Interviewer: The target is the theta subunit of DNA polymerase III from Enterobacterales: MNKTLAGLSKEEMDKVSAGLAAGTVAVRERNNLPVNADEVEMEQPEHLRAYFRERLEHYRQQPAKK

The starting nanobody, numbered sequentially along its chain, is: QVQLVESGGALVQPGGSLRLSCAASGFNLAILLARWYRQAPGKEREWVAGILIEFGETSYEDSVKGRFTISRDDARNTVYLQMNSLKPEDTAVYYCAAHILVRFPINIANKYWGQGTQVTVSS

Backbone model:
């Protein structure tokens, strides 16, 4: 699959962005920093909100790292 | 505090070129992913181009392919949008958004937006 100029590259970037957002929510929660998970979810493209929730729950279950 | 600042917007004639810059200011930071958006009067903000910094992978909205090029300068924490063959329909406020990793005191990758830079393409 050629992903450099295809529309799939945009979808991959959207998924990377959603995963980063989920990871950041979990890190902020773990460190008692201000964050609203529901607001961050609503910022994600509608078709990626389930993916965001799955990634967020995944990161919430991981041990803290320093 | 970390800021994203766009620059380079100007008035240009059809067929002209501009280079927009998006600079991240701060210490101990790295841009992970950056995107350009634009918003024309009375329209919704739309995605234009994106770059995954580590791998240099780029993506473009169909109407700008072959005319716009996104690139980066990691040493300056800056992303560029080279805009060639500009058309009146490219007139918009251009916004940069990026996920920026800040490494101290803990590693956190927040999303930031710039305030925008006006591009006007008119005779």
């Amino acid at each position: 699959m050629n992903k450099t100029l295809a529309g799939l590259s945009k979808e991959e970037m959207d998924k990377v962005s959603a995963g980063l957002a989920a990871g950041t929510v979990a890190v902020r929660e773990r460190n008692n920093l201000p964050v609203n998970a529901d607001e961050v979810e609503m910022e994600q493209p509608e078709h990626l909100r389930a993916y965001f929730r799955e990634r967020l729950e995944h990161y919430r279950q991981q041990p803290a790292k320093k | 505090q970390v800021q994203l600042v766009e620059s380079g917007g100007a008035l240009v004639q059809p067929g002209g070129s501009l280079r927009l810059s998006c600079a991240a200011s701060g210490f101990n930071l790295a841009i992970l992913l950056a995107r350009w958006y634009r918003q024309a009067p009375g329209k919704e903000r739309e995605w234009v181009a994106g770059i995954l910094i580590e791998f240099g992978e780029t993506s473009y909205e169909d109407s700008v392919k072959g005319r716009f090029t996104i690139s980066r300068d990691d040493a300056r924490n800056t992303v560029y949008l080279q805009m060639n063959s500009l058309k009146p329909e490219d007139t918009a406020v251009y916004y940069c958004a990026a996920h920026i990793l800040v490494r101290f005191p803990i590693n956190i990758a927040n999303k930031y937006w710039g305030q925008g830079t006006q591009v006007t393409v008119s005779s």

Designer: Structures and outcomes here all come from computer predictions, with nothing measured in a lab.

Interviewer: What does L33D/H99I/I108Q do to the nanobody's predicted binding strength?

Designer: It decreases. In the starting design, binder L33 in CDR1 rests against target M13 and V16. In CDR3, H99 hydrogen-bonds to target S17 and touches L20, while I108 covers target V27. The variant has no reliable placement. A charge facing nonpolar side chains and a lost hydrogen bond are both plausible costs, but their effects can't be separated.

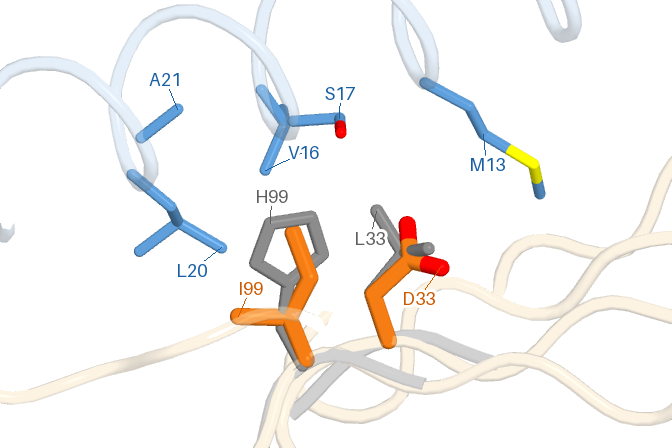
H99I and L33D are overlaid on the earlier pose near target M13, V16, S17 and L20, with old side chains gray, new ones orange and target residues blue. Each close-up shows one of several predicted models, with close polar atoms joined by dashes; the discussion ignores those that don't recur across predictions.

Interviewer: Is it true that I106L/K111Y would leave binding unaffected?

Designer: No, binding is predicted to drop. Both positions are in CDR3, where I106 leans on target N31 and K111 has no consistent partner. Leucine keeps isoleucine's size but branches differently, and tyrosine replaces a charge with a ring. The variant docks uncertainly, and the contacts don't say why.

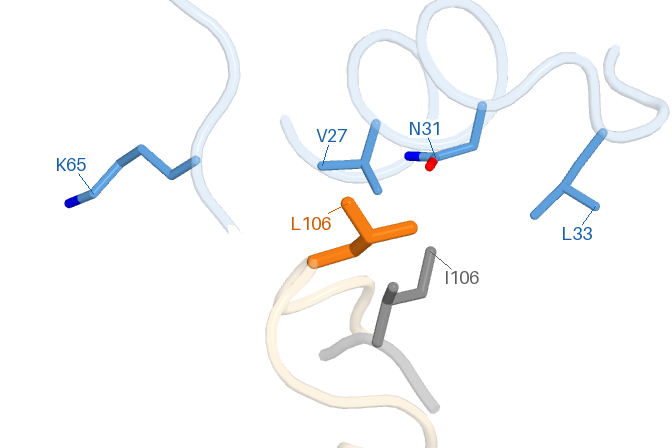
I106L is superimposed on the earlier pose beside target V27, N31 and L33.

Interviewer: Should S59T/A109L be considered a downgrade from the running best?

Designer: Yes, a predicted downgrade. Binder S59 in CDR2 sits against target S9 and M13 and hydrogen-bonds to the backbone of K10. In CDR3, the A109 backbone hydrogen-bonds to target T24. Both mutations add bulk where the chains come close, so crowding may be why no clear binding arrangement emerges.

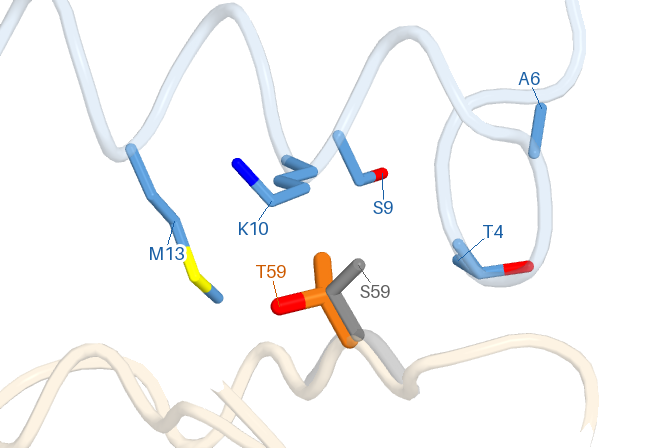
S59T is laid onto the earlier pose near target S9, K10 and M13.

Interviewer: Does R35Y/A109N improve recognition of the target?

Designer: No, predicted recognition worsens. Binder R35 in CDR1 forms a salt bridge with target D14 and hydrogen-bonds to S17 and the M13 backbone. Tyrosine cannot supply that charge, while asparagine enlarges binder position 109 beside target T24. Either could account for the poorly defined complex.

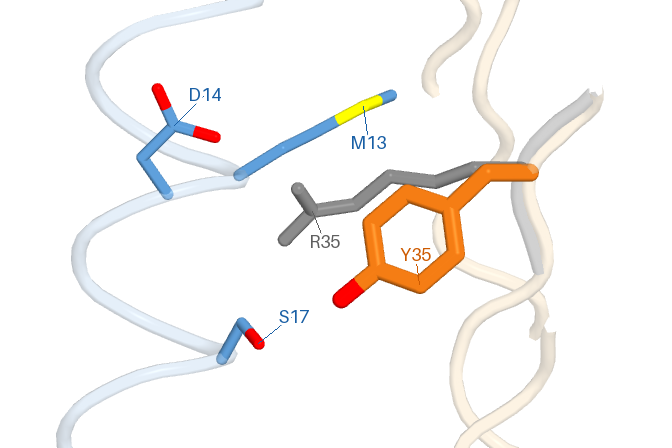
R35Y is overlaid on the earlier pose with target M13, D14 and S17.

Interviewer: Is E57M/H99Q/N110Y better, worse or the same as the running best?

Designer: Worse, by prediction. Binder E57 in CDR2 lies near the like-charged target E12, so methionine should relieve a repulsion. But the other mutations replace binder H99, which hydrogen-bonds to target S17, and CDR3's N110, which hydrogen-bonds to target R28. Those changes may outweigh any relief, though the new contacts are too uncertain to read.

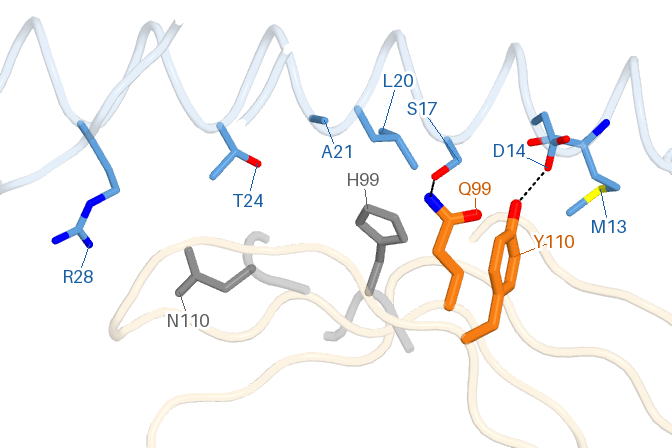
H99Q and N110Y are shown with target S17, L20, T24 and R28.

Interviewer: Tighter or looser binding after I53G?

Designer: Looser, as modelled. Binder I53 in CDR2 has no lasting contact with the target, yet the variant loses its defined placement. Glycine could alter the loop's shape or flexibility, but direct contacts don't explain the result.

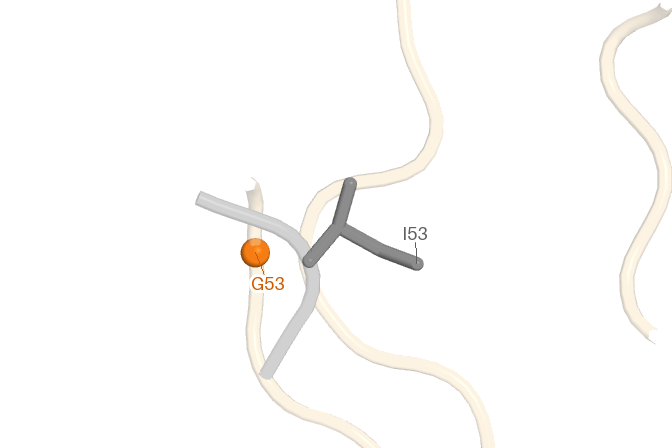
I53G is laid onto the earlier pose, with no target residue close enough to draw.

Interviewer: How does I51L/A109L affect binding strength?

Designer: Predicted strength decreases. Binder I51 in CDR2 only grazes target M13, while A109 makes its backbone hydrogen bond to target T24. Leucine could make that bond too, but its side chain may not fit. With no dependable structure, and position 51 also changed, that remains an inference.

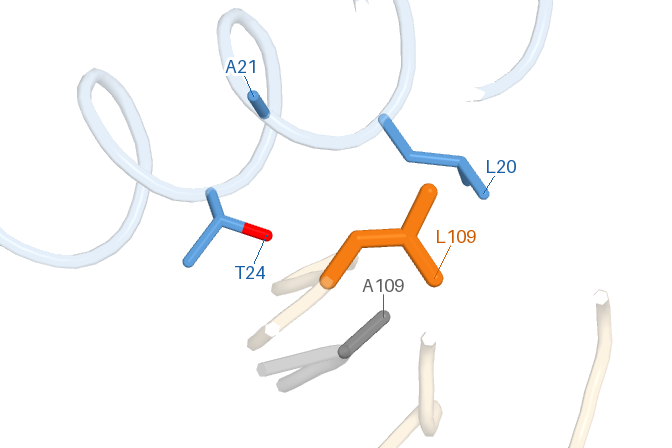
A109L is superimposed on the earlier pose near target L20, A21 and T24.

Interviewer: Would L32I/N107G/A109L leave binding as it is?

Designer: No, binding is expected to drop. Binder L32 in CDR1 brushes target L20, and N107 in CDR3 brushes target V27. The variant isn't placed convincingly. A109L keeps appearing in losing combinations, which suggests limited room beside target T24, but none of these rounds isolates it.

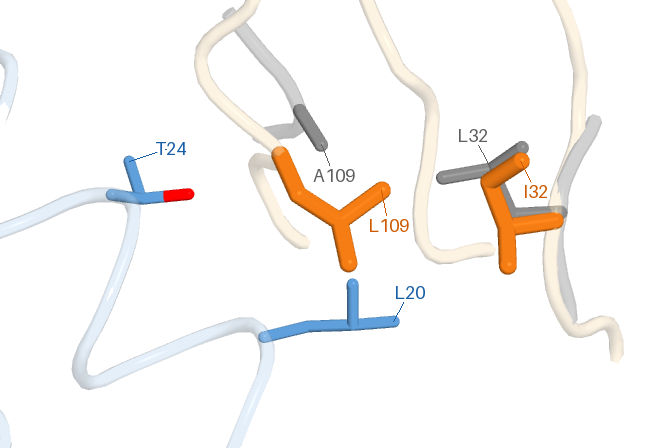
A109L and L32I are overlaid on the earlier pose beside target L20 and T24.

Interviewer: Does E57V/H99V/I108Y count as a downgrade?

Designer: Yes, a computed downgrade. Valine at binder position 57 removes the negative charge near target E12, but valine at 99 cannot reproduce histidine's hydrogen bond to target S17. Tyrosine at 108 also brings a bulky ring to a position facing target V27. The complex is unresolved, so the cause is open, although every combination replacing binder H99 has fared worse.

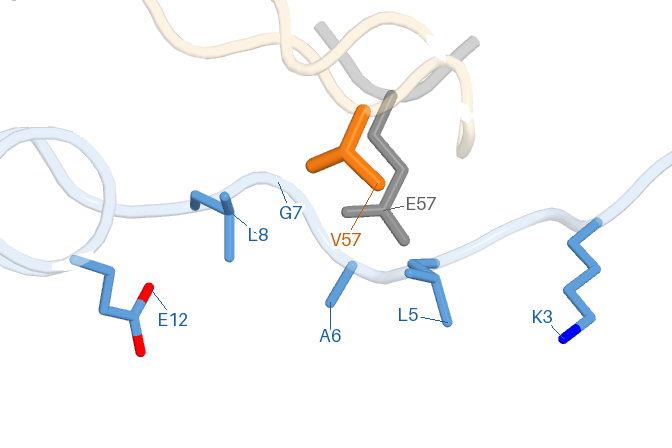
E57V is shown near target G7, L8 and E12.

Interviewer: Does R35V confer improved recognition?

Designer: No, modelled recognition worsens, and the starting design remains the running best. Valine is short and nonpolar, so it can replace neither the salt bridge to target D14 nor the hydrogen bonds to S17 and the M13 backbone. No trustworthy pose remains. As a lone mutation, it shows that the predictions depend on this arginine.

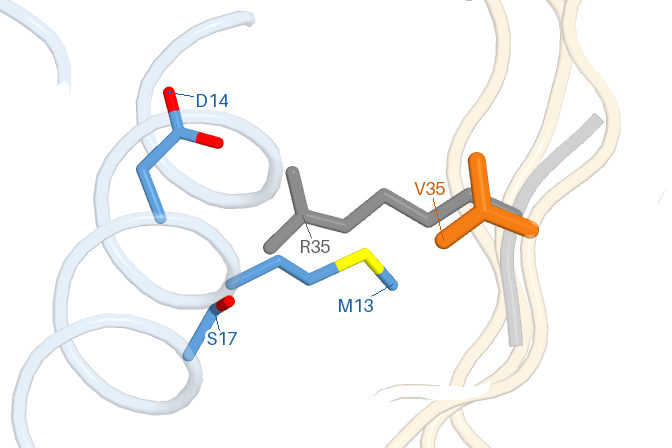
R35V is laid onto the earlier pose with target M13, D14 and S17.

Interviewer: Is E57A better, worse or the same for binding?

Designer: Better, by prediction, and it becomes the running best. The binder's glutamate no longer faces target E12, and the alanine nestles against target L8. Relieving repulsion while adding a small nonpolar contact is the likely reason. It also suggests that the earlier methionine and valine here may have been held back by their companion mutations.

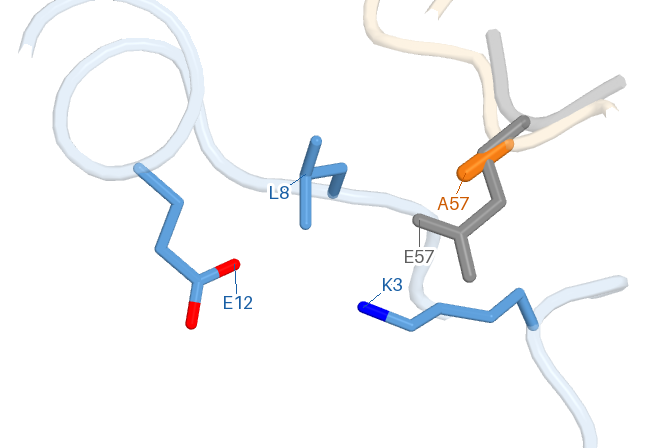
E57A is shown with target K3, L8 and E12.

Interviewer: With E57A carried forward, is binding tighter or looser after G50E/I108L?

Designer: Much looser, as predicted. In the running best, G50 in CDR2 just reaches target M13, and binder I108 lies against target T24, V27 and R28. Glutamate adds bulk and charge beside a nonpolar methionine, while leucine reshapes a well-packed side chain. Either might explain why the variant finds no clear position.

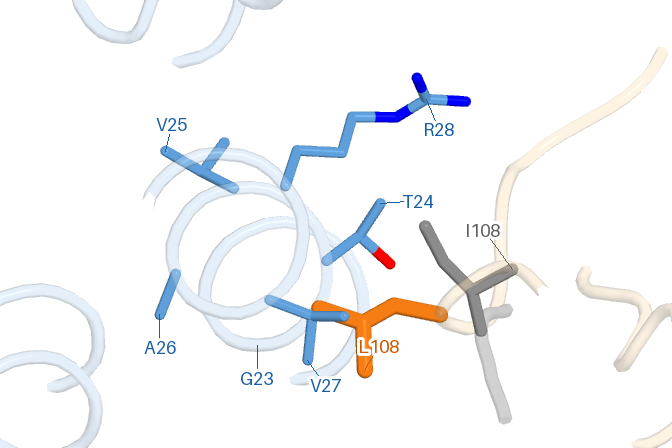
I108L is overlaid on the earlier pose near target T24, V27 and R28.

Interviewer: What is the impact of L32I/R35F/N107F on binding strength?

Designer: Computed strength decreases sharply. Binder L32 now rests on target L20, R35 pairs with target D14 and hydrogen-bonds to S17, and N107 skims target V27. The variant's contacts are uncertain. Phenylalanine offers none of arginine's polar chemistry, so R35F is the natural suspect given R35V, though the others may contribute.

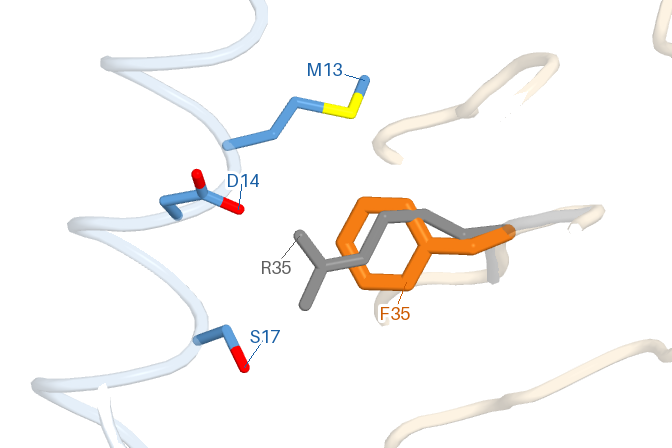
R35F is superimposed on the earlier pose beside target M13, D14 and S17.

Interviewer: Is it true that G50L/S59W would make no difference to binding?

Designer: No, predicted binding falls steeply. Binder G50 and S59 both border target M13, and in the running best S59 hydrogen-bonds to the backbone of target L8. These mutations remove that hydroxyl and introduce large side chains. No convincing complex results, plausibly because this part of CDR2 becomes overfilled.

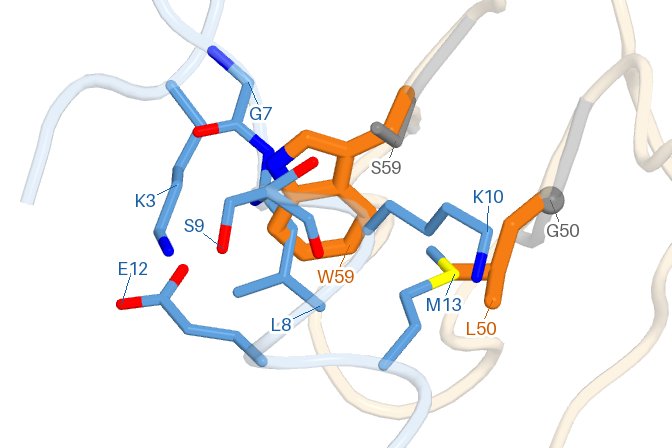
S59W and G50L are laid onto the earlier pose near target L8, K10 and M13.

Interviewer: Should we regard A30K/A57R/N110D as a downgrade?

Designer: No, a predicted upgrade, and the new running best. Binder R57 keeps the contact with target L8, forms a salt bridge with E12 and hydrogen-bonds to the G7 backbone. Binder D110 turns the hydrogen bond with target R28 into a salt bridge. Position 30 in CDR1 has no regular partner before or after, and binder I108 loses its packing against target V27. Complementary charges probably drive the gain, but no single mutation can take the credit.

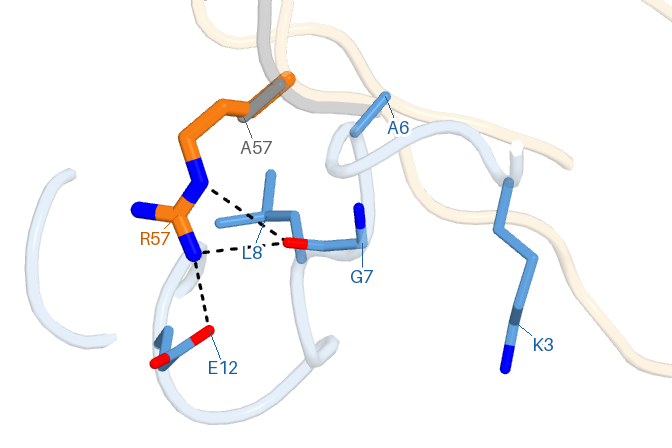
A57R is shown with target G7, L8 and E12.

Interviewer: From there, does L33T/R57M improve recognition?

Designer: No, predicted recognition worsens greatly. Where binder L33 fits against target M13 and V16, the smaller, more polar threonine only brushes V16, S17 and L20. Binder M57 still meets target L8 but gives up the E12 salt bridge and G7 hydrogen bond. Binder H99 also loses its hydrogen bond to target S17.

There are gains: binder R35 and S59 hydrogen-bond to the backbones of target M13 and K10 respectively, and binder L52 meets M13. Apparently these don't make up for the lost packing and polar pairing.

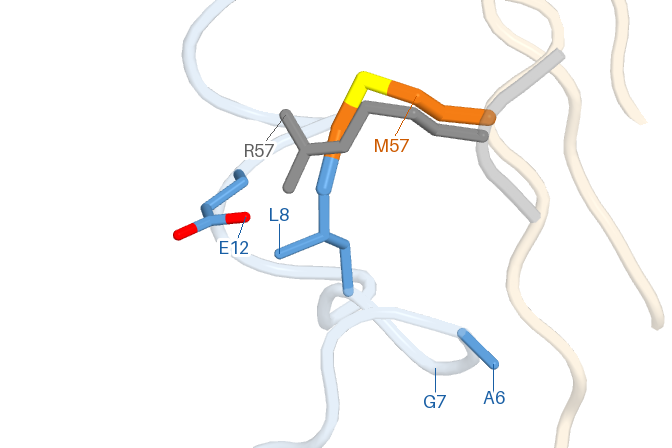
R57M is shown near target G7, L8 and E12.

Interviewer: Is I53G/F104G better, worse or the same as the running best?

Designer: Better, as modelled, and both mutations are kept. Neither position 53 in CDR2 nor 104 in CDR3 holds a steady target contact before or after, so contacts don't explain it. I53G alone fares worse in the starting design. The difference could come from F104G, the intervening mutations or their combined effect on loop shape.

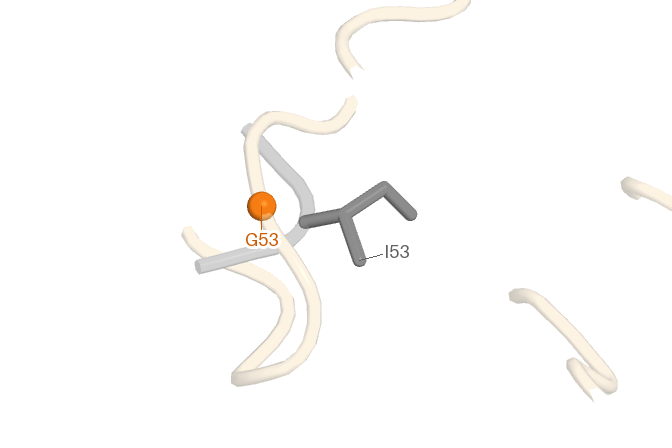
I53G is shown with no target residue near enough to draw.

Interviewer: Which design is best overall?

Designer: The one carrying A30K/I53G/E57R/F104G/N110D relative to the start. It ranks far above the starting design, with a confidently predicted interface. Its sequence is: QVQLVESGGALVQPGGSLRLSCAASGFNLKILLARWYRQAPGKEREWVAGILGEFGRTSYEDSVKGRFTISRDDARNTVYLQMNSLKPEDTAVYYCAAHILVRGPINIADKYWGQGTQVTVSS

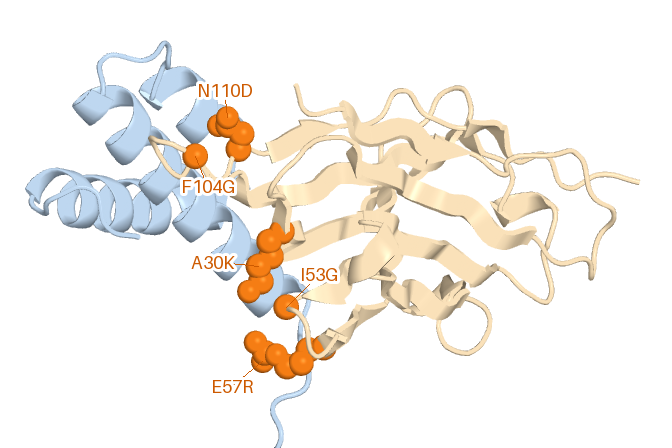
The whole final complex shows the target in pale blue, the binder in pale orange and side chains that differ from the start as orange spheres.

Interviewer: What does this target want from a binder?

Designer: The predictions favor matched charges around a largely helical surface. Binder R35 pairs with target D14, R57 with target E12, and D110 with target R28. Single mutations support keeping arginine at 35 and removing glutamate at 57, while the evidence for R57 and D110 comes from combinations.

They also favor nonpolar cover. Binder L32 meets target L20, L33 meets target M13 and S17, and L52 meets target L8 and V16. Framework W47 rests on target K10, and binder I106 on target N31. Hydrogen bonds complete the interface, from binder H99 and R35 to target S17, from S59 to the target's L8 backbone, and from the A109 backbone to target T24.

The predictions disfavor uncharged replacements for binder R35 and a negative charge facing target E12. More tentatively, since the mutations come in groups, they favor keeping leucine at 33, histidine at 99 and isoleucine at 106 and 108, and avoiding extra bulk at 50, 59 and 109.